# Designing a minibinder against an Occultella PKD domain protein

The target was a PKD domain-containing protein from Occultella, and the sequence used may represent just one of its domains. Its binding site comprised a strand near the C-terminus, a neighboring patch of strands and loops, and a tyrosine-bearing loop.

Target sequence: MLLEGGGVGMKIKNDGQDEEAVEPPAEAVTVTVTDFQRLLLVGSEINLQPQGEWTLVNVDTIVFTDGAAQEFSTTVLDLPVEVRATPVEFTWDFGDGSQPLVTTDAGAGYPDHTLTHVYSTAETVEITLTTSWVGEFRINGIGPWLPVNGVATTVTVSDPLRVETADTNLVP

Starting minibinder, 66 residues: LYHRMKFPDGNKFLIAKDVKIYGASKKDDYLDLIVKEEDFEKYKELNGKGVEVEKIDKHTVRIKKQ

In the starting model, the binder's first strand paired with the target's C-terminal strand: binder Tyr2, Arg4 and Lys6 made backbone hydrogen bonds to target Val171, Asn169 and Asp167. The binder's third and fourth strands lay against target Pro50, Trp54, Leu56 and Tyr110.

Each step made one or two substitutions in the template, meaning the best design up to that point. All structures and effects came from computation, with no experimental measurement.

## Around the target's Tyr110 and Trp54

The first step, His59Tyr in a binder loop, was computed to be favorable. Both the histidine and the tyrosine rested against target Tyr110 and Pro111, so the residue gained no new partner. Aromatic rings pack well on other aromatic rings and on proline, and the larger tyrosine may have covered this pair more fully. Tyr59 entered the template.

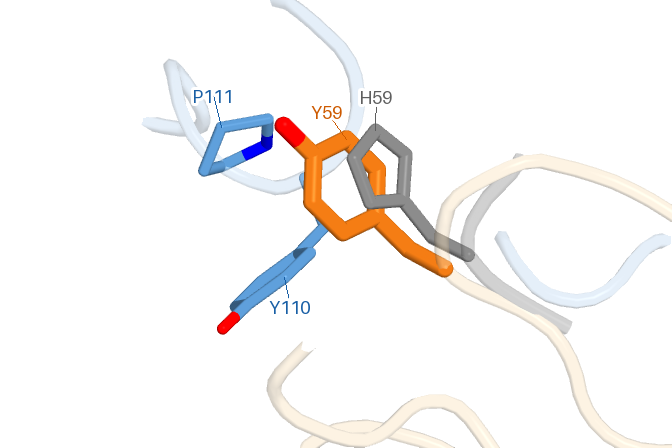
Binder His59Tyr, with the old side chain in gray, the new one in orange, and target Tyr110 and Pro111 in blue. The close-ups each come from a single predicted structure, whose polar contacts are dashed; a bond that most other predictions lack is treated as absent in the text.

With Lys26Asn, in the third strand, the binder was predicted to bind much more weakly. Lys26 had lain against target Trp54, whereas the asparagine variant could not be placed reliably on the target. A lysine can stretch its methylene groups and positive charge across an indole ring, which a short, neutral asparagine probably could not imitate. Lysine was retained.

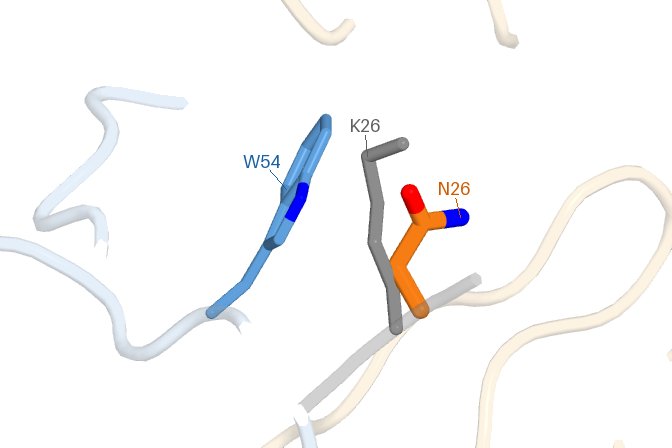
Binder Lys26Asn beside target Trp54.

Tyr22Met, in the same strand, was expected to give a weaker binder. Methionine still touched target Tyr110, as the tyrosine had, but elsewhere binder Leu1 lost its contact with target Leu170. A flexible chain may have been a poorer partner for Tyr110 than a flat ring, and the template kept Tyr22.

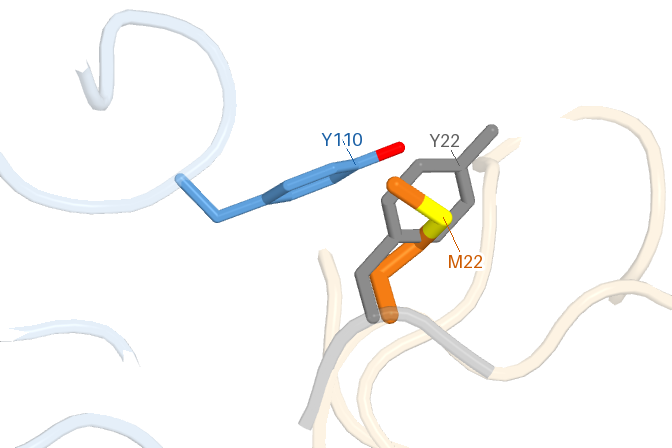
Binder Tyr22Met next to target Tyr110.

In the binder's helix, Glu45Lys left predicted binding essentially unchanged. Neither side chain made a consistent contact with the target, which plausibly explained why even a charge reversal mattered so little. The substitution was not carried forward.

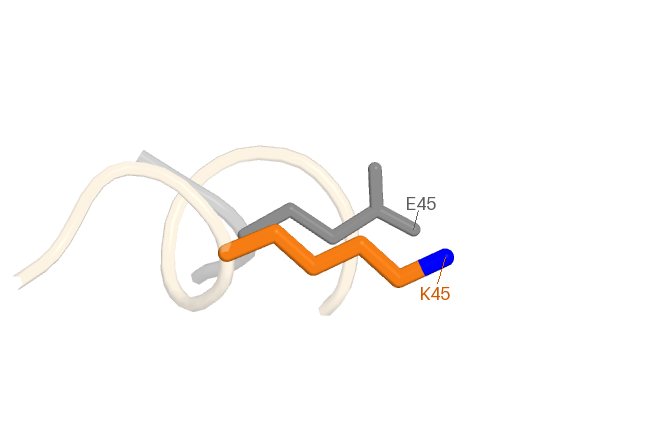
Binder Glu45Lys, with no target residue near enough to be drawn.

Ser25Met, back in the third strand, was predicted to destabilize the complex. Serine had touched target Pro50 and hydrogen-bonded to the backbone of Trp54. Methionine gave up that bond and spread across target Leu48, Pro50, Gln51, Gly52, Trp54, Thr55 and Leu161, while binder Ala24 and Lys26 gained backbone hydrogen bonds to target Thr55 and Trp54. More contacts thus did not make a better design, perhaps because fitting a bulky side chain here strained the surrounding structure. Serine stayed.

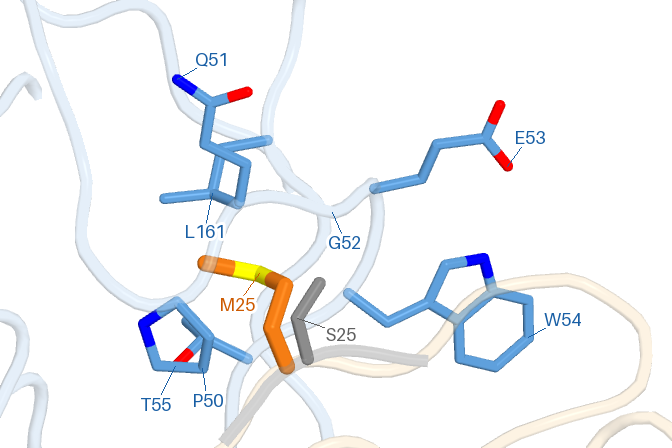
Binder Ser25Met among target residues Pro50 through Thr55 and Leu161.

## The binder's first and third strands

Together, Tyr2His in the first strand and Gly23Ala in the third were computed to be strongly unfavorable. In the template, Tyr2 had paired with the backbone of target Val171, and Gly23 had just grazed target Gln49, Pro50, Val59 and Asp60. The variant gave no trustworthy model of the complex and was dropped. This step could not show which substitution was responsible.

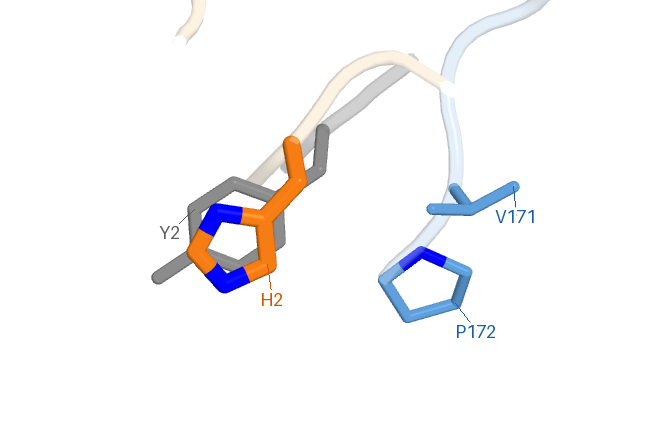
Binder Tyr2His near target Val171 and Pro172.

The next step combined Asp9Glu, in a binder loop, with Ser25Glu, and the result was expected to be a far weaker binder. Asp9 had had no regular partner on the target, while Ser25 had sat against target Pro50 and the Trp54 backbone. The variant's binding arrangement was too uncertain to interpret. A larger, charged group at position 25 seemed the likelier cause, although the two changes were not separated. Neither was kept.

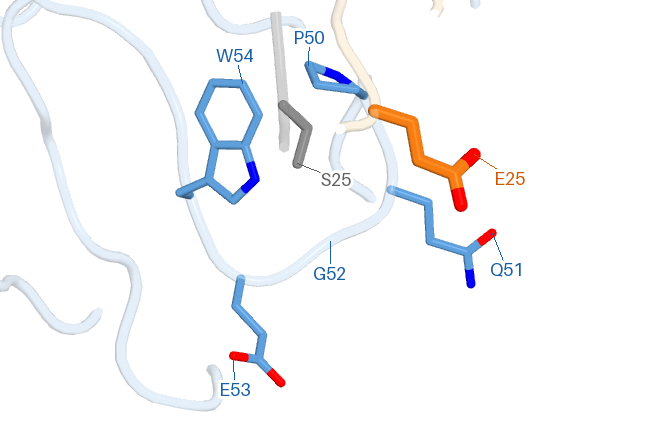
Binder Ser25Glu alongside target residues Pro50 through Trp54.

Pairing Tyr2His with Ser25Ala was predicted to destabilize the complex severely. His2 preserved the backbone hydrogen bond to target Val171. Ala25 still touched target Pro50 but lacked the hydroxyl to bond with the Trp54 backbone, and binder Lys17 lost contact with target Leu170. Either substitution, or both, could have done the damage, and the template remained as it was.

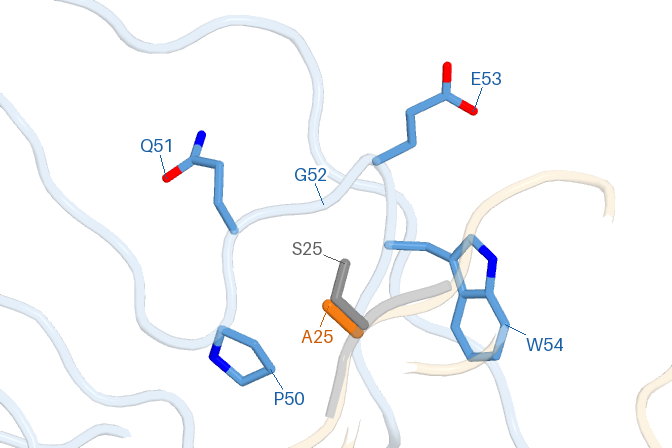
Binder Ser25Ala with target Pro50, Gln51, Gly52, Glu53 and Trp54.

A design carrying Gly23Thr alone was predicted to bind far more weakly. Glycine had only brushed target Gln49, Pro50, Val59 and Asp60, and with threonine no dependable bound structure emerged. The light contact of glycine probably reflected a close approach of the backbone, with little room for a branched side chain. That reading also fitted the earlier pair containing Gly23Ala. Glycine was retained.

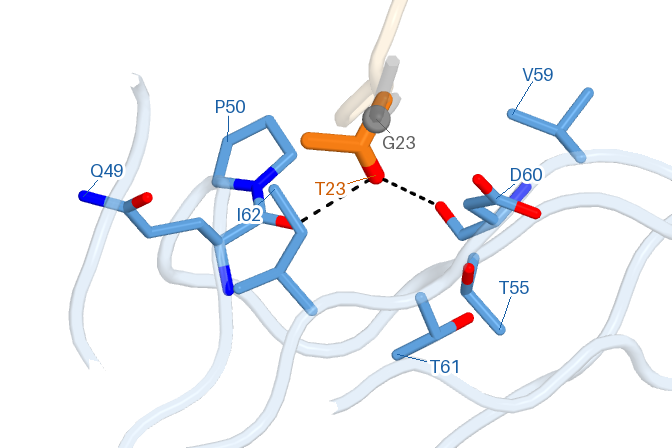
Binder Gly23Thr amid target residues including Gln49, Pro50, Val59 and Asp60.

Tyr2Leu was computed to be unfavorable. The backbone hydrogen bond to target Val171 survived, and binder Lys26 gained a backbone hydrogen bond to target Trp54, but binder Leu1 came away from target Pro172. Tyrosine favors strand conformations and may have held this end of the binder in place better than leucine or histidine, though the contacts did not establish that. Tyr2 stayed.

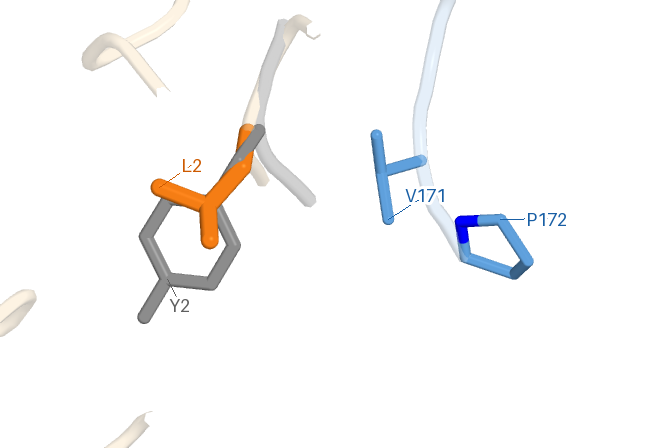
Binder Tyr2Leu beside target Val171 and Pro172.

## The binder's helix and the surface facing the target's Trp54 and C-terminal strand

Two substitutions in the helix, Lys44Glu and Lys49Leu, were jointly predicted to stabilize the complex. Neither position engaged the target consistently before or after, and binder Ser25 actually lost its hydrogen bond to target Trp54. The contacts did not explain the gain, and neither substitution could be credited alone. Both entered the template.

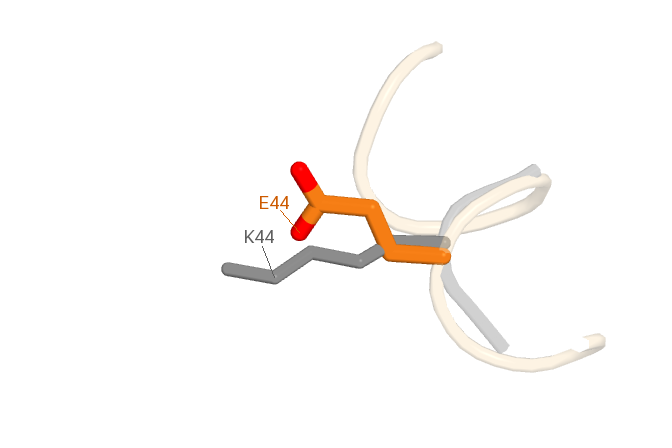
Binder Lys44Glu, with no target residue within drawing range.

With Lys26Arg in the third strand and Tyr43Phe in the helix, the design was predicted to bind more tightly. Arginine lay against target Trp54 as lysine had, and position 43 had no lasting target contact in either form. The bond from binder Ser25 to the Trp54 backbone returned, as did a contact between binder Asp32 and target Pro50 seen in the starting model. Arginine's flat guanidinium group may have suited the indole ring, but this step did not separate its effect from that of Phe43. Both were carried forward.

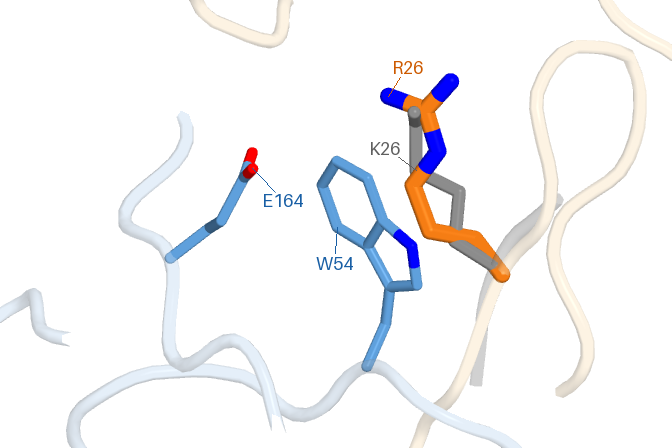
Binder Lys26Arg with target Trp54 and Glu164.

His3Ile, in the first strand, was expected to make a stronger binder. Histidine had touched target Thr168 and Leu170, while isoleucine touched only Thr168. Farther away, binder Phe7 reached target Thr165 and binder Arg26 formed a salt bridge with target Glu164, although the Ser25 hydrogen bond disappeared again. Beta-branched isoleucine is well suited to strands, and it may have settled the strand pairing in a way that helped these other contacts. Ile3 joined the template.

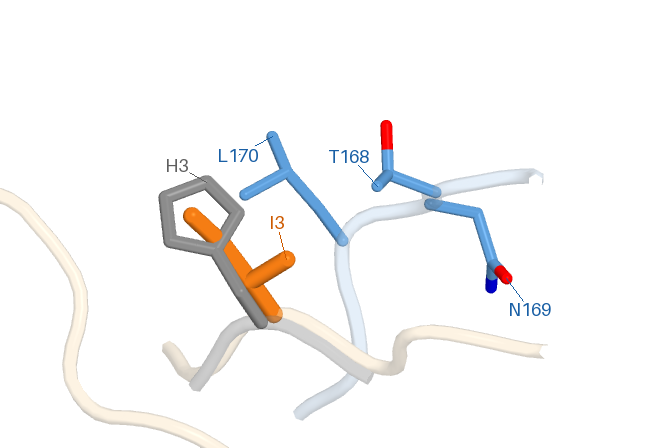
Binder His3Ile opposite target Thr168, Asn169 and Leu170.

The reversion Arg26Lys was computed to be highly unfavorable. Lysine kept the contact with target Trp54 but not the salt bridge to Glu164. Binder Met5 also lost target Leu56, and binder Phe7 lost target Thr165. This step isolated position 26 and suggested that positive charge alone was insufficient in this template: arginine's reach and broad head group apparently let it engage the ring and the carboxylate at once. Arg26 was kept.

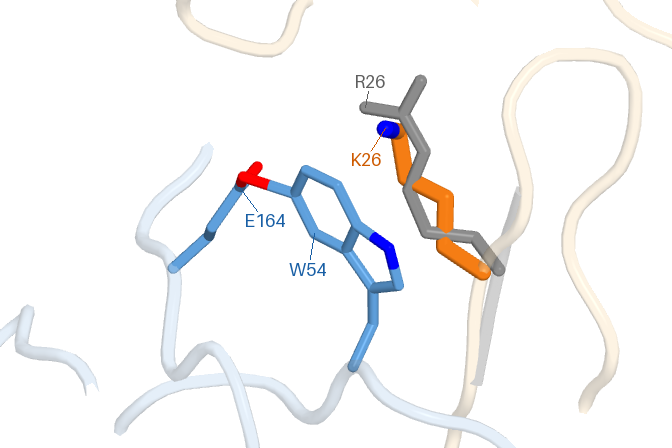
Binder Arg26Lys near target Trp54 and Glu164.

When Tyr2His accompanied Arg26Lys, the design was predicted to bind much more weakly than the template. Tyr2 had paired with target Val171, and Arg26 had engaged target Trp54 and Glu164, but the variant could not be positioned with any certainty. Since Arg26Lys had been very costly alone, the outcome said little about histidine. Both substitutions were discarded.

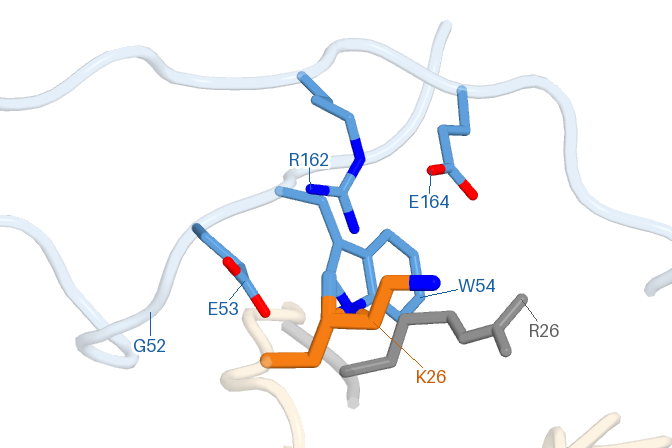
Binder Arg26Lys with target Gly52, Glu53, Trp54, Arg162 and Glu164.

## The contacts of binder Phe7 and Tyr22

Lys6Arg and Phe7Met, neighbors in the first strand, were together computed to be about neutral. Arg6 maintained the hydrogen bond to target Asp167, which involved only backbone atoms. Phe7 had by then been touching target Trp54, Leu56, Thr165 and Ala166, of which methionine kept Trp54 and Ala166. Binder Pro8 gained a contact with target Glu164 that may have offset the losses. The pair was not adopted.

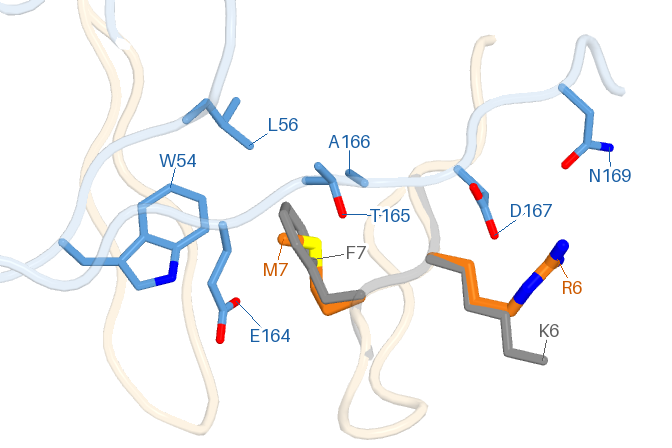
Binder Lys6Arg and Phe7Met with target residues including Trp54, Leu56, Ala166 and Asp167.

Tyr22Phe was predicted to bind about as tightly as the template. Phenylalanine rested on target Tyr110 just as tyrosine had. Taken with the unfavorable methionine at this position, the result suggested that the aromatic ring mattered and the hydroxyl was dispensable. The template kept tyrosine.

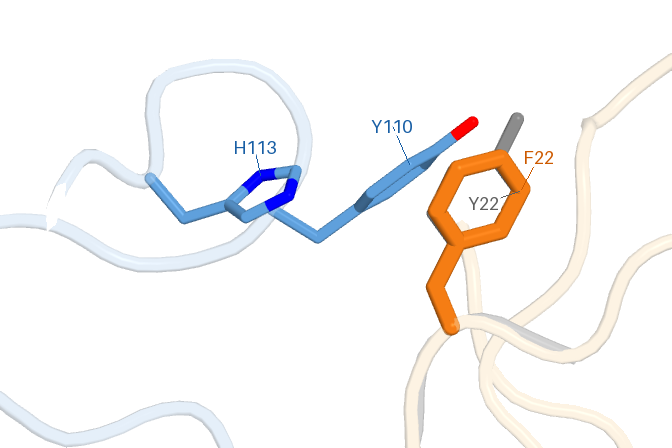
Binder Tyr22Phe beside target Tyr110 and His113.

## The interface as a whole

The best design was the template produced by the His3Ile step. It carried His3Ile, Lys26Arg, Tyr43Phe, Lys44Glu, Lys49Leu and His59Tyr. Its interface was modelled with confidence, and it was expected to be a much stronger binder than the starting design.

Final sequence: LYIRMKFPDGNKFLIAKDVKIYGASRKDDYLDLIVKEEDFEKFEELNGLGVEVEKIDKYTVRIKKQ

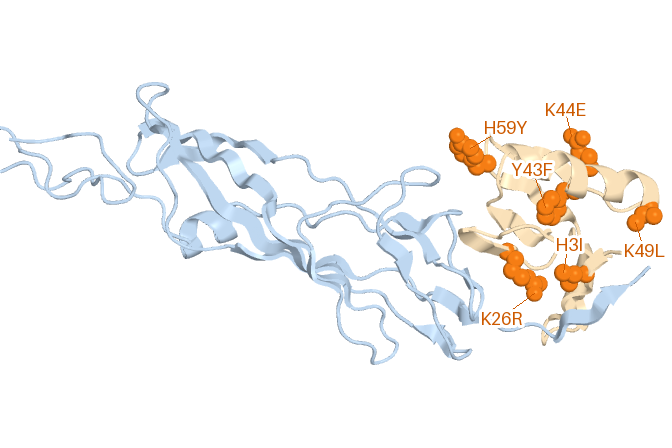
The final complex, with the target in pale blue, the binder in pale orange, and the side chains that differ from the start as orange spheres.

The predictions favored a binder whose first strand paired with target Val171, Asn169 and Asp167 through the backbone of positions 2, 4 and 6. Along that strand, they preferred tyrosine to leucine at position 2 and isoleucine to histidine at position 3. Hydrophobic side chains at binder positions 5 and 7 covered the patch around target Leu56 and Ala166.

Beyond the strand pairing, they favored arginine at binder position 26, where it could meet both target Trp54 and Glu164. They also favored aromatic rings against target Tyr110: tyrosine or phenylalanine at binder position 22, and tyrosine at 59. Binder Glu44 and Leu49 helped as a pair, for reasons the interface did not reveal.

Near target Pro50, the predictions favored keeping binder Gly23 and Ser25, even though the serine's hydrogen bond came and went among the improved designs. The changes they argued against were added bulk at those two positions, loss of the ring at 22, replacement of Tyr2, and a side chain shorter than arginine at 26.